Scientist: The target is an HPt domain-containing protein from Nitrospira: MSEYAAILDLPAALNRLDGDKELFLTLAGMFLERTVQDIVSIRAALDAHDLPRLAKEAHRLKGSAMEFCAAPMVEAAKQLEHSARSGVANDMSVLYGTMQQELDRLTTALEAIIHTGFPE

The starting nanobody, numbered sequentially like the target, is: QVQLVESGGGLVQAGGSLRLSCAASGSISNAGNMGWYRQAPGKQRDFLAVIFSIGLTIYADSVKGRFTISRDNAKNTAYLQMNSLKVEDTAVYYCAAFELVDGLKRYWGQGTQVTVSS

Here is the predicted structure of the unmutated complex.
Amino acid sequence: MSEYAAILDLPAALNRLDGDKELFLTLAGMFLERTVQDIVSIRAALDAHDLPRLAKEAHRLKGSAMEFCAAPMVEAAKQLEHSARSGVANDMSVLYGTMQQELDRLTTALEAIIHTGFPE
Amino acid sequence: QVQLVESGGGLVQAGGSLRLSCAASGSISNAGNMGWYRQAPGKQRDFLAVIFSIGLTIYADSVKGRFTISRDNAKNTAYLQMNSLKVEDTAVYYCAAFELVDGLKRYWGQGTQVTVSS
């Protein structure tokens, strides 16, 4: 329980699914599968200075993180999205780094839940 | 439009085995995931297993060790190998696939009947 509390609100995420743990695990698996391509796409947009694409990809990742009640990841994606929309390119590498860090934390937590089960 | 077509159902004696197949076609033919559910008369549709293109599998506790999910990505086909079948496994078995584009979208096959006799 407290092991993941800094990463996602697991009770809230399960409650949104009416306590359906198997559906949660299915959604977690779908997220893990998709994030492989998501991070490639975001990195490509950042490297190309394609701000509209970067904002779109960050927005999608933000929505996905909201499904898991992963507030730190949501906030990191939101800040990257906002910066891309405003056109302030100079701080985006820092915001990307923060987002990547929070994504690594979230995916690690979801992998752990899939493999070792829900915390007590 | 997504189409999922199940096959392999039928009548089997308790302790026996069956292999179900689900072929996916249409817009979901490269779906990243495929799963199996079942519905016994008068009960809700229950999750059994799901397999992802990255190799991850998830099983319901009730079938762990007896059922094995696998996939052939070239054929866009998932399989459910069911061993040590019990009368309680009698149900309509449904193939499923999921997309997460703008929220969760679920696709279902028509179902295949599995009947386990004692």
């Amino acid at each position: 329980m407290s092991e993941y509390a800094a990463i996602l609100d697991l009770p809230a995420a399960l409650n949104r699914l009416d306590g359906d743990k198997e559906l949660f695990l299915t959604l977690a698996g779908m997220f893990l599968e998709r994030t492989v391509q998501d991070i490639v796409s975001i990195r490509a947009a950042l490297d190309a200075h394609d701000l509209p694409r970067l904002a779109k990809e960050a927005h999608r990742l933000k929505g996905s993180a909201m499904e898991f009640c992963a507030a730190p990841m949501v906030e990191a994606a939101k800040q990257l999205e906002h910066s891309a929309r405003s056109g302030v390119a100079n701080d985006m590498s820092v915001l990307y780094g923060t987002m990547q860090q929070e994504l690594d934390r979230l995916t690690t937590a979801l992998e752990a839940i899939i493999h070792t089960g829900f915390p007590e | 439009q997504v189409q999922l077509v199940e096959s392999g159902g039928g009548l089997v004696q308790a302790g026996g085995s069956l292999r179900l197949s689900c072929a996916a076609s249409g817009s979901i033919s490269n779906a990243g995931n495929m799963g199996w559910y079942r519905q016994a008369p008068g009960k809700q549709r229950d999750f059994l297993a799901v397999i992802f293109s990255i190799g991850l599998t998830i099983y319901a506790d009730s079938v762990k060790g007896r059922f094995t999910i696998s996939r052939d990505n070239a054929k866009n086909t998932a399989y459910l190998q069911m061993n040590s079948l019990k009368v309680e496994d009698t149900a309509v078995y449904y193939c499923a696939a999921f997309e997460l584009v703008d929220g969760l979208k679920r696709y279902w096959g028509q179902g295949t009947q599995v009947t386990v006799s004692s």

Colleague: Every structure and every effect on binding here is a computational prediction, not a measurement.

Scientist: Does binding get worse or better with Leu104Glu/Arg106Trp in the binder?

Colleague: Far worse, by prediction, so the starting design remains the incumbent. In CDR3, Leu104 rests against target Leu23, which Arg106 only grazes. The variant has no reliable placement. A charge beside that leucine may be costly, but either substitution could be responsible.

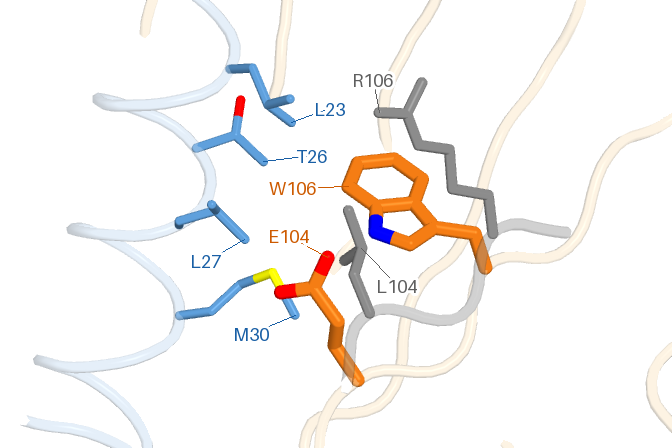
Leu104Glu/Arg106Trp overlaid on the earlier pose, with old side chains gray, new ones orange, and target Leu23, Thr26, Leu27 and Met30 blue. These views use one predicted model apiece and draw its polar contacts as dashes; some don't hold up in repeat predictions, and the text doesn't count them.

Scientist: What does Gly103Asp do to affinity?

Colleague: It lowers predicted affinity sharply. This CDR3 glycine has no consistent target contact, and the variant's pose is uncertain, so contacts offer no explanation. The loop may need glycine's flexibility.

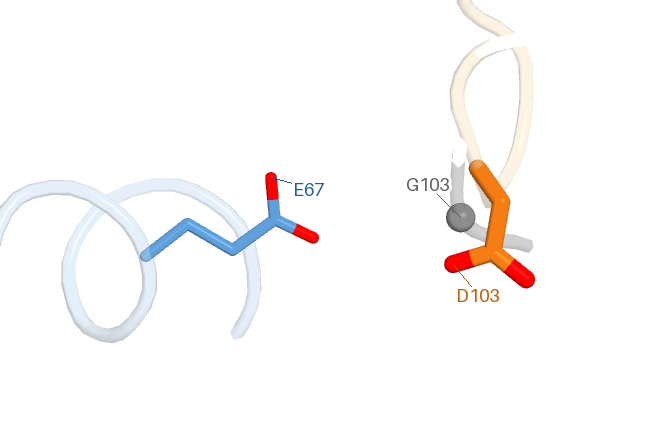
Gly103Asp with target Glu67.

Scientist: Does Ile54Tyr strengthen binding?

Colleague: Yes, modelled binding strengthens, and this becomes the incumbent. In CDR2, Ile54 lies against target Glu33. Tyrosine keeps that contact and adds a hydrogen bond to the backbone of target Gly29. That apparently outweighs the loss of binder Phe52's packing and Ser53's backbone bond with Glu33.

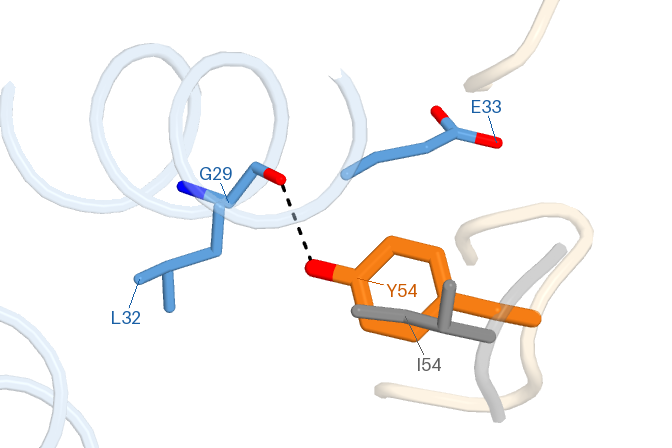
Ile54Tyr with target Gly29, Leu32 and Glu33.

Scientist: Is binding worse or better with Gly32Arg/Phe52Trp?

Colleague: Much worse, the prediction says. Gly32 in CDR1 skims target Glu33, while Phe52 in CDR2 covers target Thr26, Gly29 and Met30. No dependable pose emerges afterward. Both replacements are larger, so either might crowd the helix.

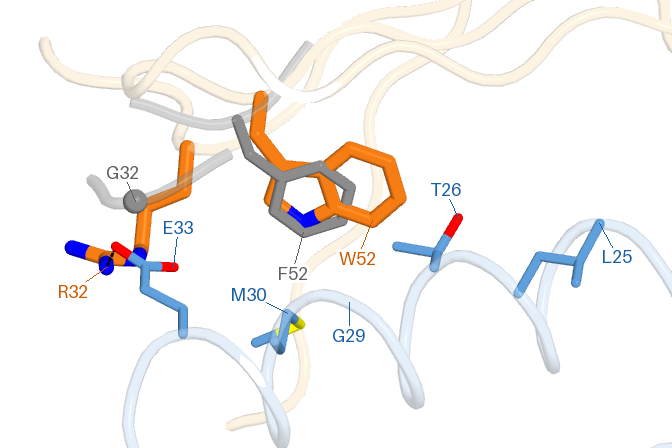
Gly32Arg/Phe52Trp with target Thr26, Gly29, Met30 and Glu33.

Scientist: How does Ser53Ala/Tyr54Leu affect affinity?

Colleague: It lowers computed affinity. Both new residues bond to target Glu33 through their backbones, and binder Leu54 and Phe52 pack against it. However, serine's side-chain bond to Glu33 and tyrosine's bond to target Gly29 disappear, suggesting that at least one hydroxyl matters.

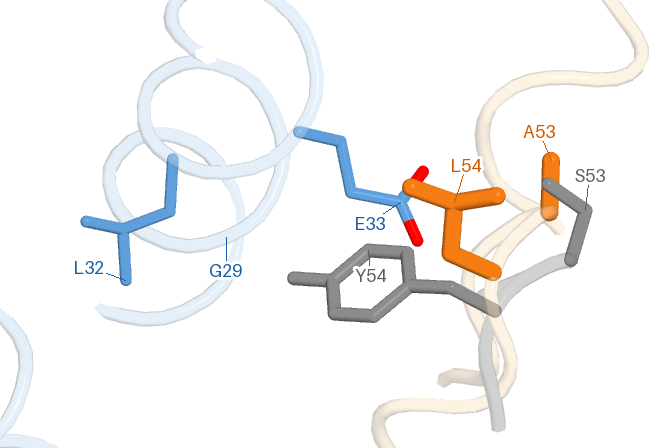
Ser53Ala/Tyr54Leu with target Gly29, Leu32 and Glu33.

Scientist: Does Phe52Leu/Arg106Glu make binding stronger?

Colleague: Yes, it is predicted to, and both substitutions carry forward. Leu52 keeps only target Gly29 of phenylalanine's partners, and Glu106, like arginine, hardly reaches target Leu23. The pose shifts: binder Tyr37 bonds to target Asp20, while binder Tyr54 and Leu100 settle against target Gly29 and Met30, respectively. Binder Leu56 leaves target Ile114, and binder Phe98 leaves target Thr26. The reseating may explain the gain, but neither substitution can be credited alone.

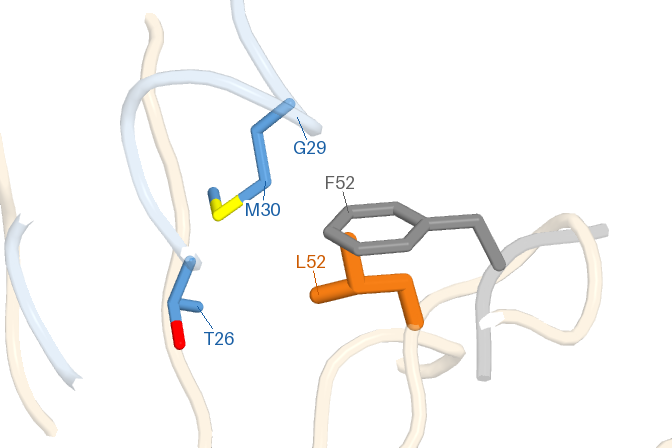
Phe52Leu with target Thr26, Gly29 and Met30.

Scientist: Does binding get worse or better with Val101Asp?

Colleague: Better, by prediction, giving a new incumbent. The backbone of Val101 in CDR3 bonds to target Arg34 and Ser64. Aspartate retains the Arg34 bond and forms a salt bridge with target Arg60. Pairing those charges seems worth losing the Ser64 bonds from both this position and binder Asp102.

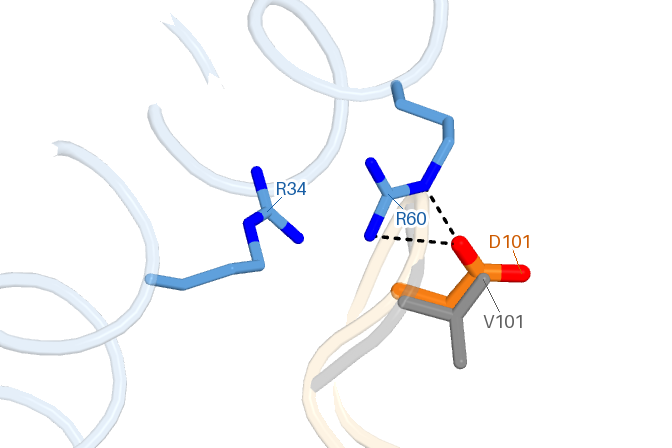
Val101Asp with target Arg34 and Arg60.

Scientist: What does Leu104Val do to affinity?

Colleague: Expected affinity falls steeply. Leu104 now sits against target Leu27 and Glu67, with a backbone bond to Glu67. Valine keeps all of these, so the contacts don't explain the drop. Perhaps its shorter, beta-branched side chain fills the space less well.

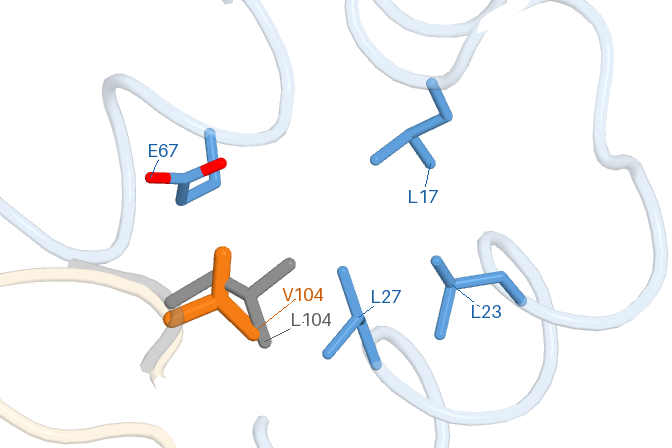
Leu104Val with target Leu17, Leu23, Leu27 and Glu67.

Scientist: Does Leu104Asn strengthen binding?

Colleague: No, modelled binding gets much weaker, and the binder cannot be placed with confidence. Asparagine is near leucine in size but polar, probably a poor partner for target Leu27.

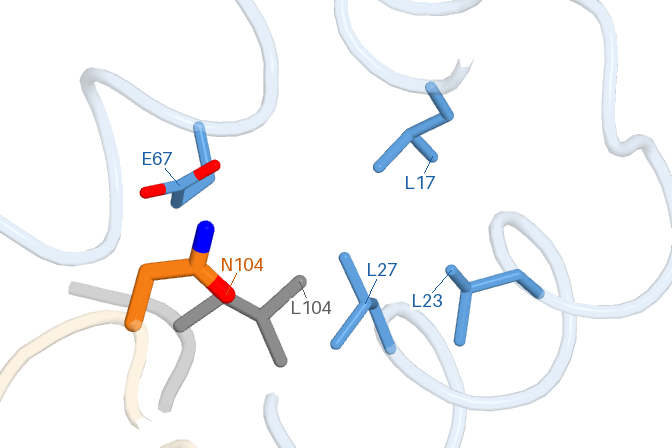
Leu104Asn overlaid on the earlier pose, with target Leu17, Leu23, Leu27 and Glu67.

Scientist: Is Asp101Lys worse or better for binding?

Colleague: Far worse, as computed. Lysine makes backbone bonds to target Arg34 and Ser64, as valine did, but the salt bridge to target Arg60 is gone. A positive charge near those arginines is presumably unfavorable too.

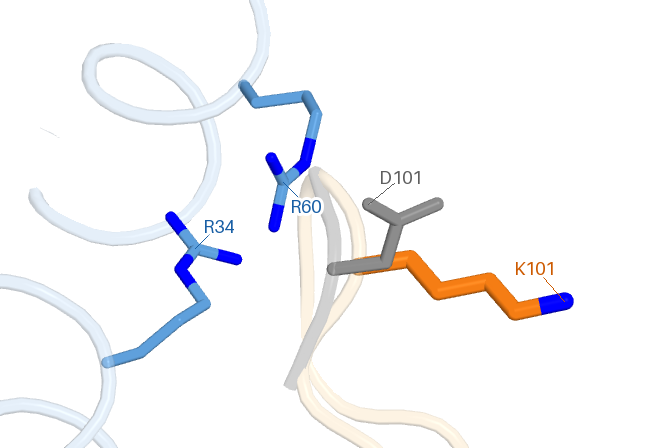
Asp101Lys with target Arg34 and Arg60.

Scientist: What happens to affinity with Gly103Leu?

Colleague: It is predicted to drop. Gly103 lightly brushes target Gly63, Ser64 and Glu67, whereas leucine brushes only Glu67. Binder Leu100 gains target Leu27, and binder Asp102 regains its backbone bond with Ser64, yet these evidently don't compensate. As with aspartate, a side chain here may strain the loop.

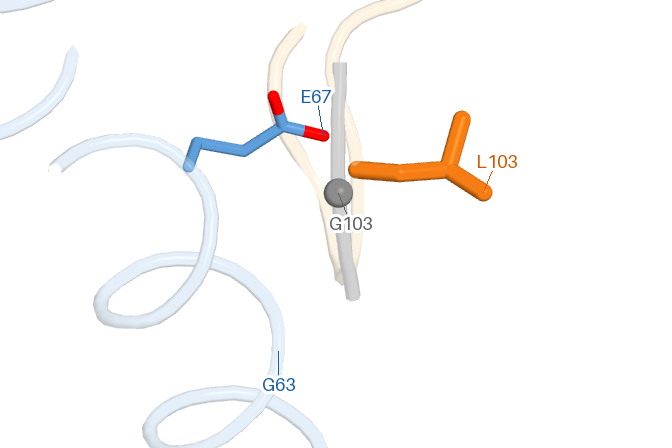
Gly103Leu with target Gly63 and Glu67.

Scientist: Does Phe98Trp/Leu104Val tighten binding?

Colleague: No, predicted binding is far weaker. Phe98 in CDR3 nestles against target Leu23 and Met30, and Leu104 against target Leu27 and Glu67; the variant has no trustworthy pose. Leu104Val was already very unfavorable alone, so tryptophan's share is unknown.

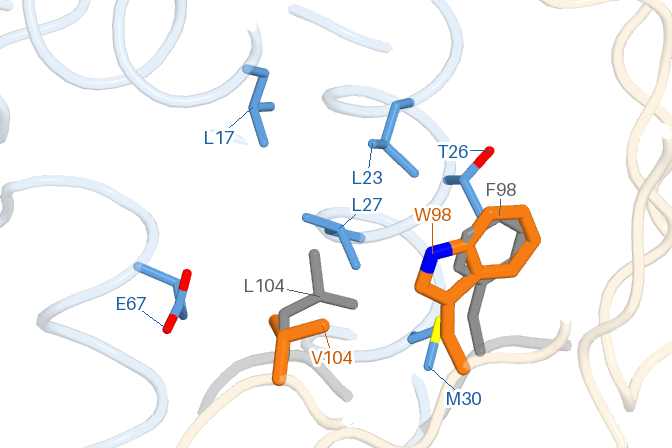
Phe98Trp/Leu104Val with target Leu23, Leu27, Met30 and Glu67.

Scientist: Does binding get worse or better with Asn33Leu/Asp102Ser?

Colleague: Much worse, in the prediction. The binder's Asn33, in CDR1, leans on target Met30, while its Asp102 skirts target His59, Arg60, Gly63 and Ser64. The new placement is too uncertain to interpret. Removing a negative charge near Arg60 could hurt, as could reshaping the Met30 contact.

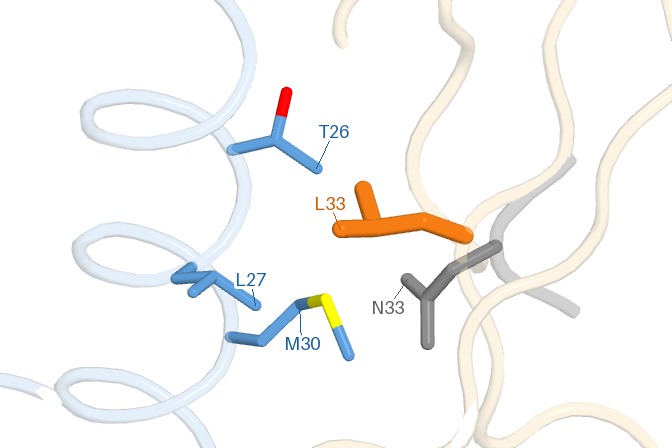
Asn33Leu overlaid on the earlier pose, with target Thr26, Leu27 and Met30.

Scientist: What does Val50Asp do to affinity?

Colleague: It lowers computed affinity greatly. Val50 in CDR2 just reaches target Thr26. With aspartate, the binder adopts a different pose that puts this residue near the likewise negative target Glu67. The original seat may not tolerate a charge there.

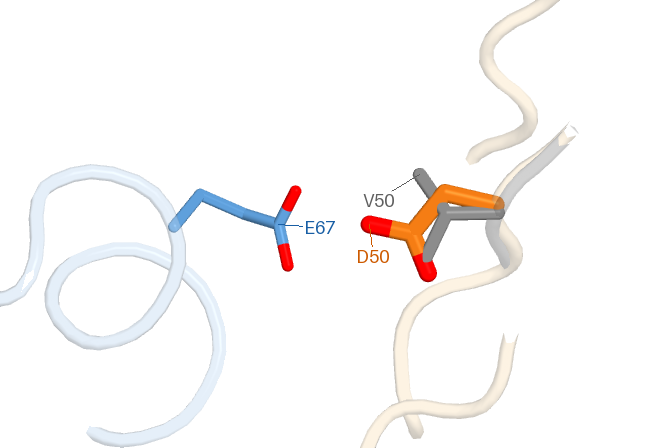
Val50Asp with target Glu67, the old binder overlaid on the new pose.

Scientist: Does Leu52Thr/Glu99Phe strengthen binding?

Colleague: No, it is expected to weaken greatly. Leu52 lies over target Gly29, and Glu99 in CDR3 has only marginal contact with target Met30. The variant finds no convincing pose. Threonine may cover the helix poorly, or phenylalanine may disturb CDR3; their effects can't be separated.

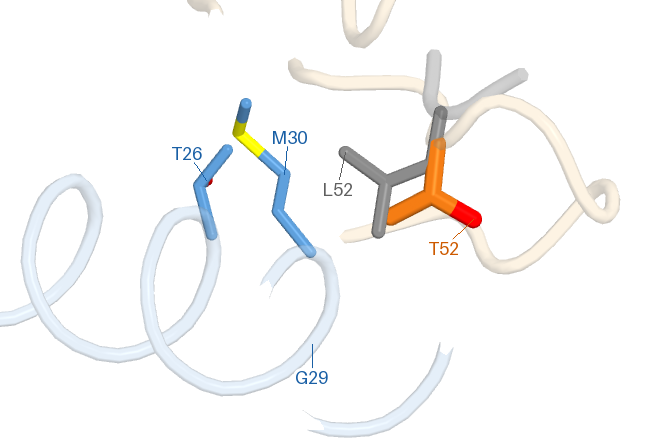
Leu52Thr with target Thr26, Gly29 and Met30.

Scientist: Is binding worse or better with Val50Ala/Leu104Phe?

Colleague: Better, as modelled, and both are kept. Ala50 packs against target Thr26, which valine only grazed. Phe104 keeps leucine's contacts and adds target Leu23. Binder Phe47, Leu52 and Ile58 gain target Leu23, Met30 and Thr26, respectively, although binder Tyr37 loses its bond to target Asp20. Plausibly alanine lets the helix approach while the ring fills more of the leucine patch, but neither is tested alone.

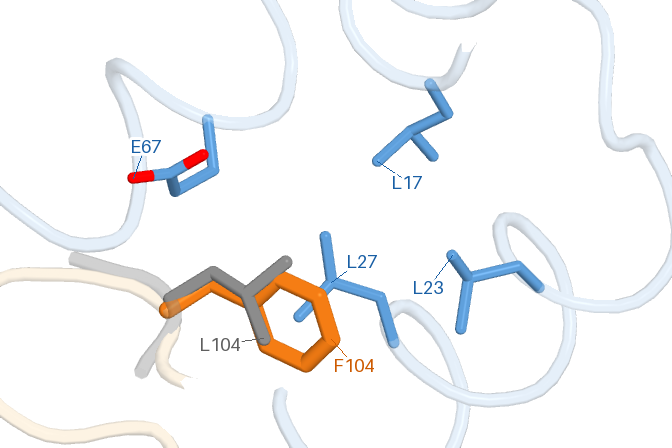
Leu104Phe with target Leu17, Leu23, Leu27 and Glu67.

Scientist: Which design is best overall?

Colleague: The one carrying Val50Ala/Phe52Leu/Ile54Tyr/Val101Asp/Leu104Phe/Arg106Glu, which has a confidently modelled interface and is predicted to bind far better than the start: QVQLVESGGGLVQAGGSLRLSCAASGSISNAGNMGWYRQAPGKQRDFLAAILSYGLTIYADSVKGRFTISRDNAKNTAYLQMNSLKVEDTAVYYCAAFELDDGFKEYWGQGTQVTVSS

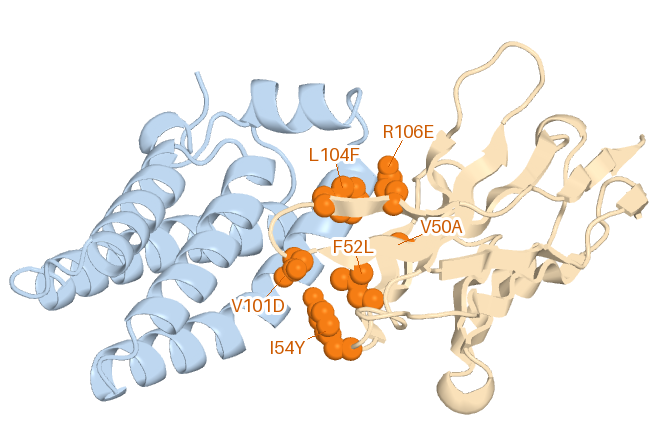
The final complex, with the target pale blue, the binder pale orange, and side chains that differ from the start as orange spheres.

Scientist: What does this target want from a binder?

Colleague: The predictions favor nonpolar cover for the target helix around Leu23, Thr26, Leu27, Gly29 and Met30, supplied by binder Phe47, Ala50, Leu52, Ile58, Phe98, Leu100 and Phe104. Binder position 104 does best large and hydrophobic. Alanine at 50 and leucine at 52 appear to fit, though each arrived with another substitution.

Around that patch, they favor polar anchors: hydroxyls on binder Ser53 and Tyr54 for target Glu33 and Gly29, and a negative charge at binder 101 for target Arg60. In the binder, they disfavor lysine at 101, aspartate at 50, valine or asparagine at 104, and trading Gly103 for aspartate or leucine.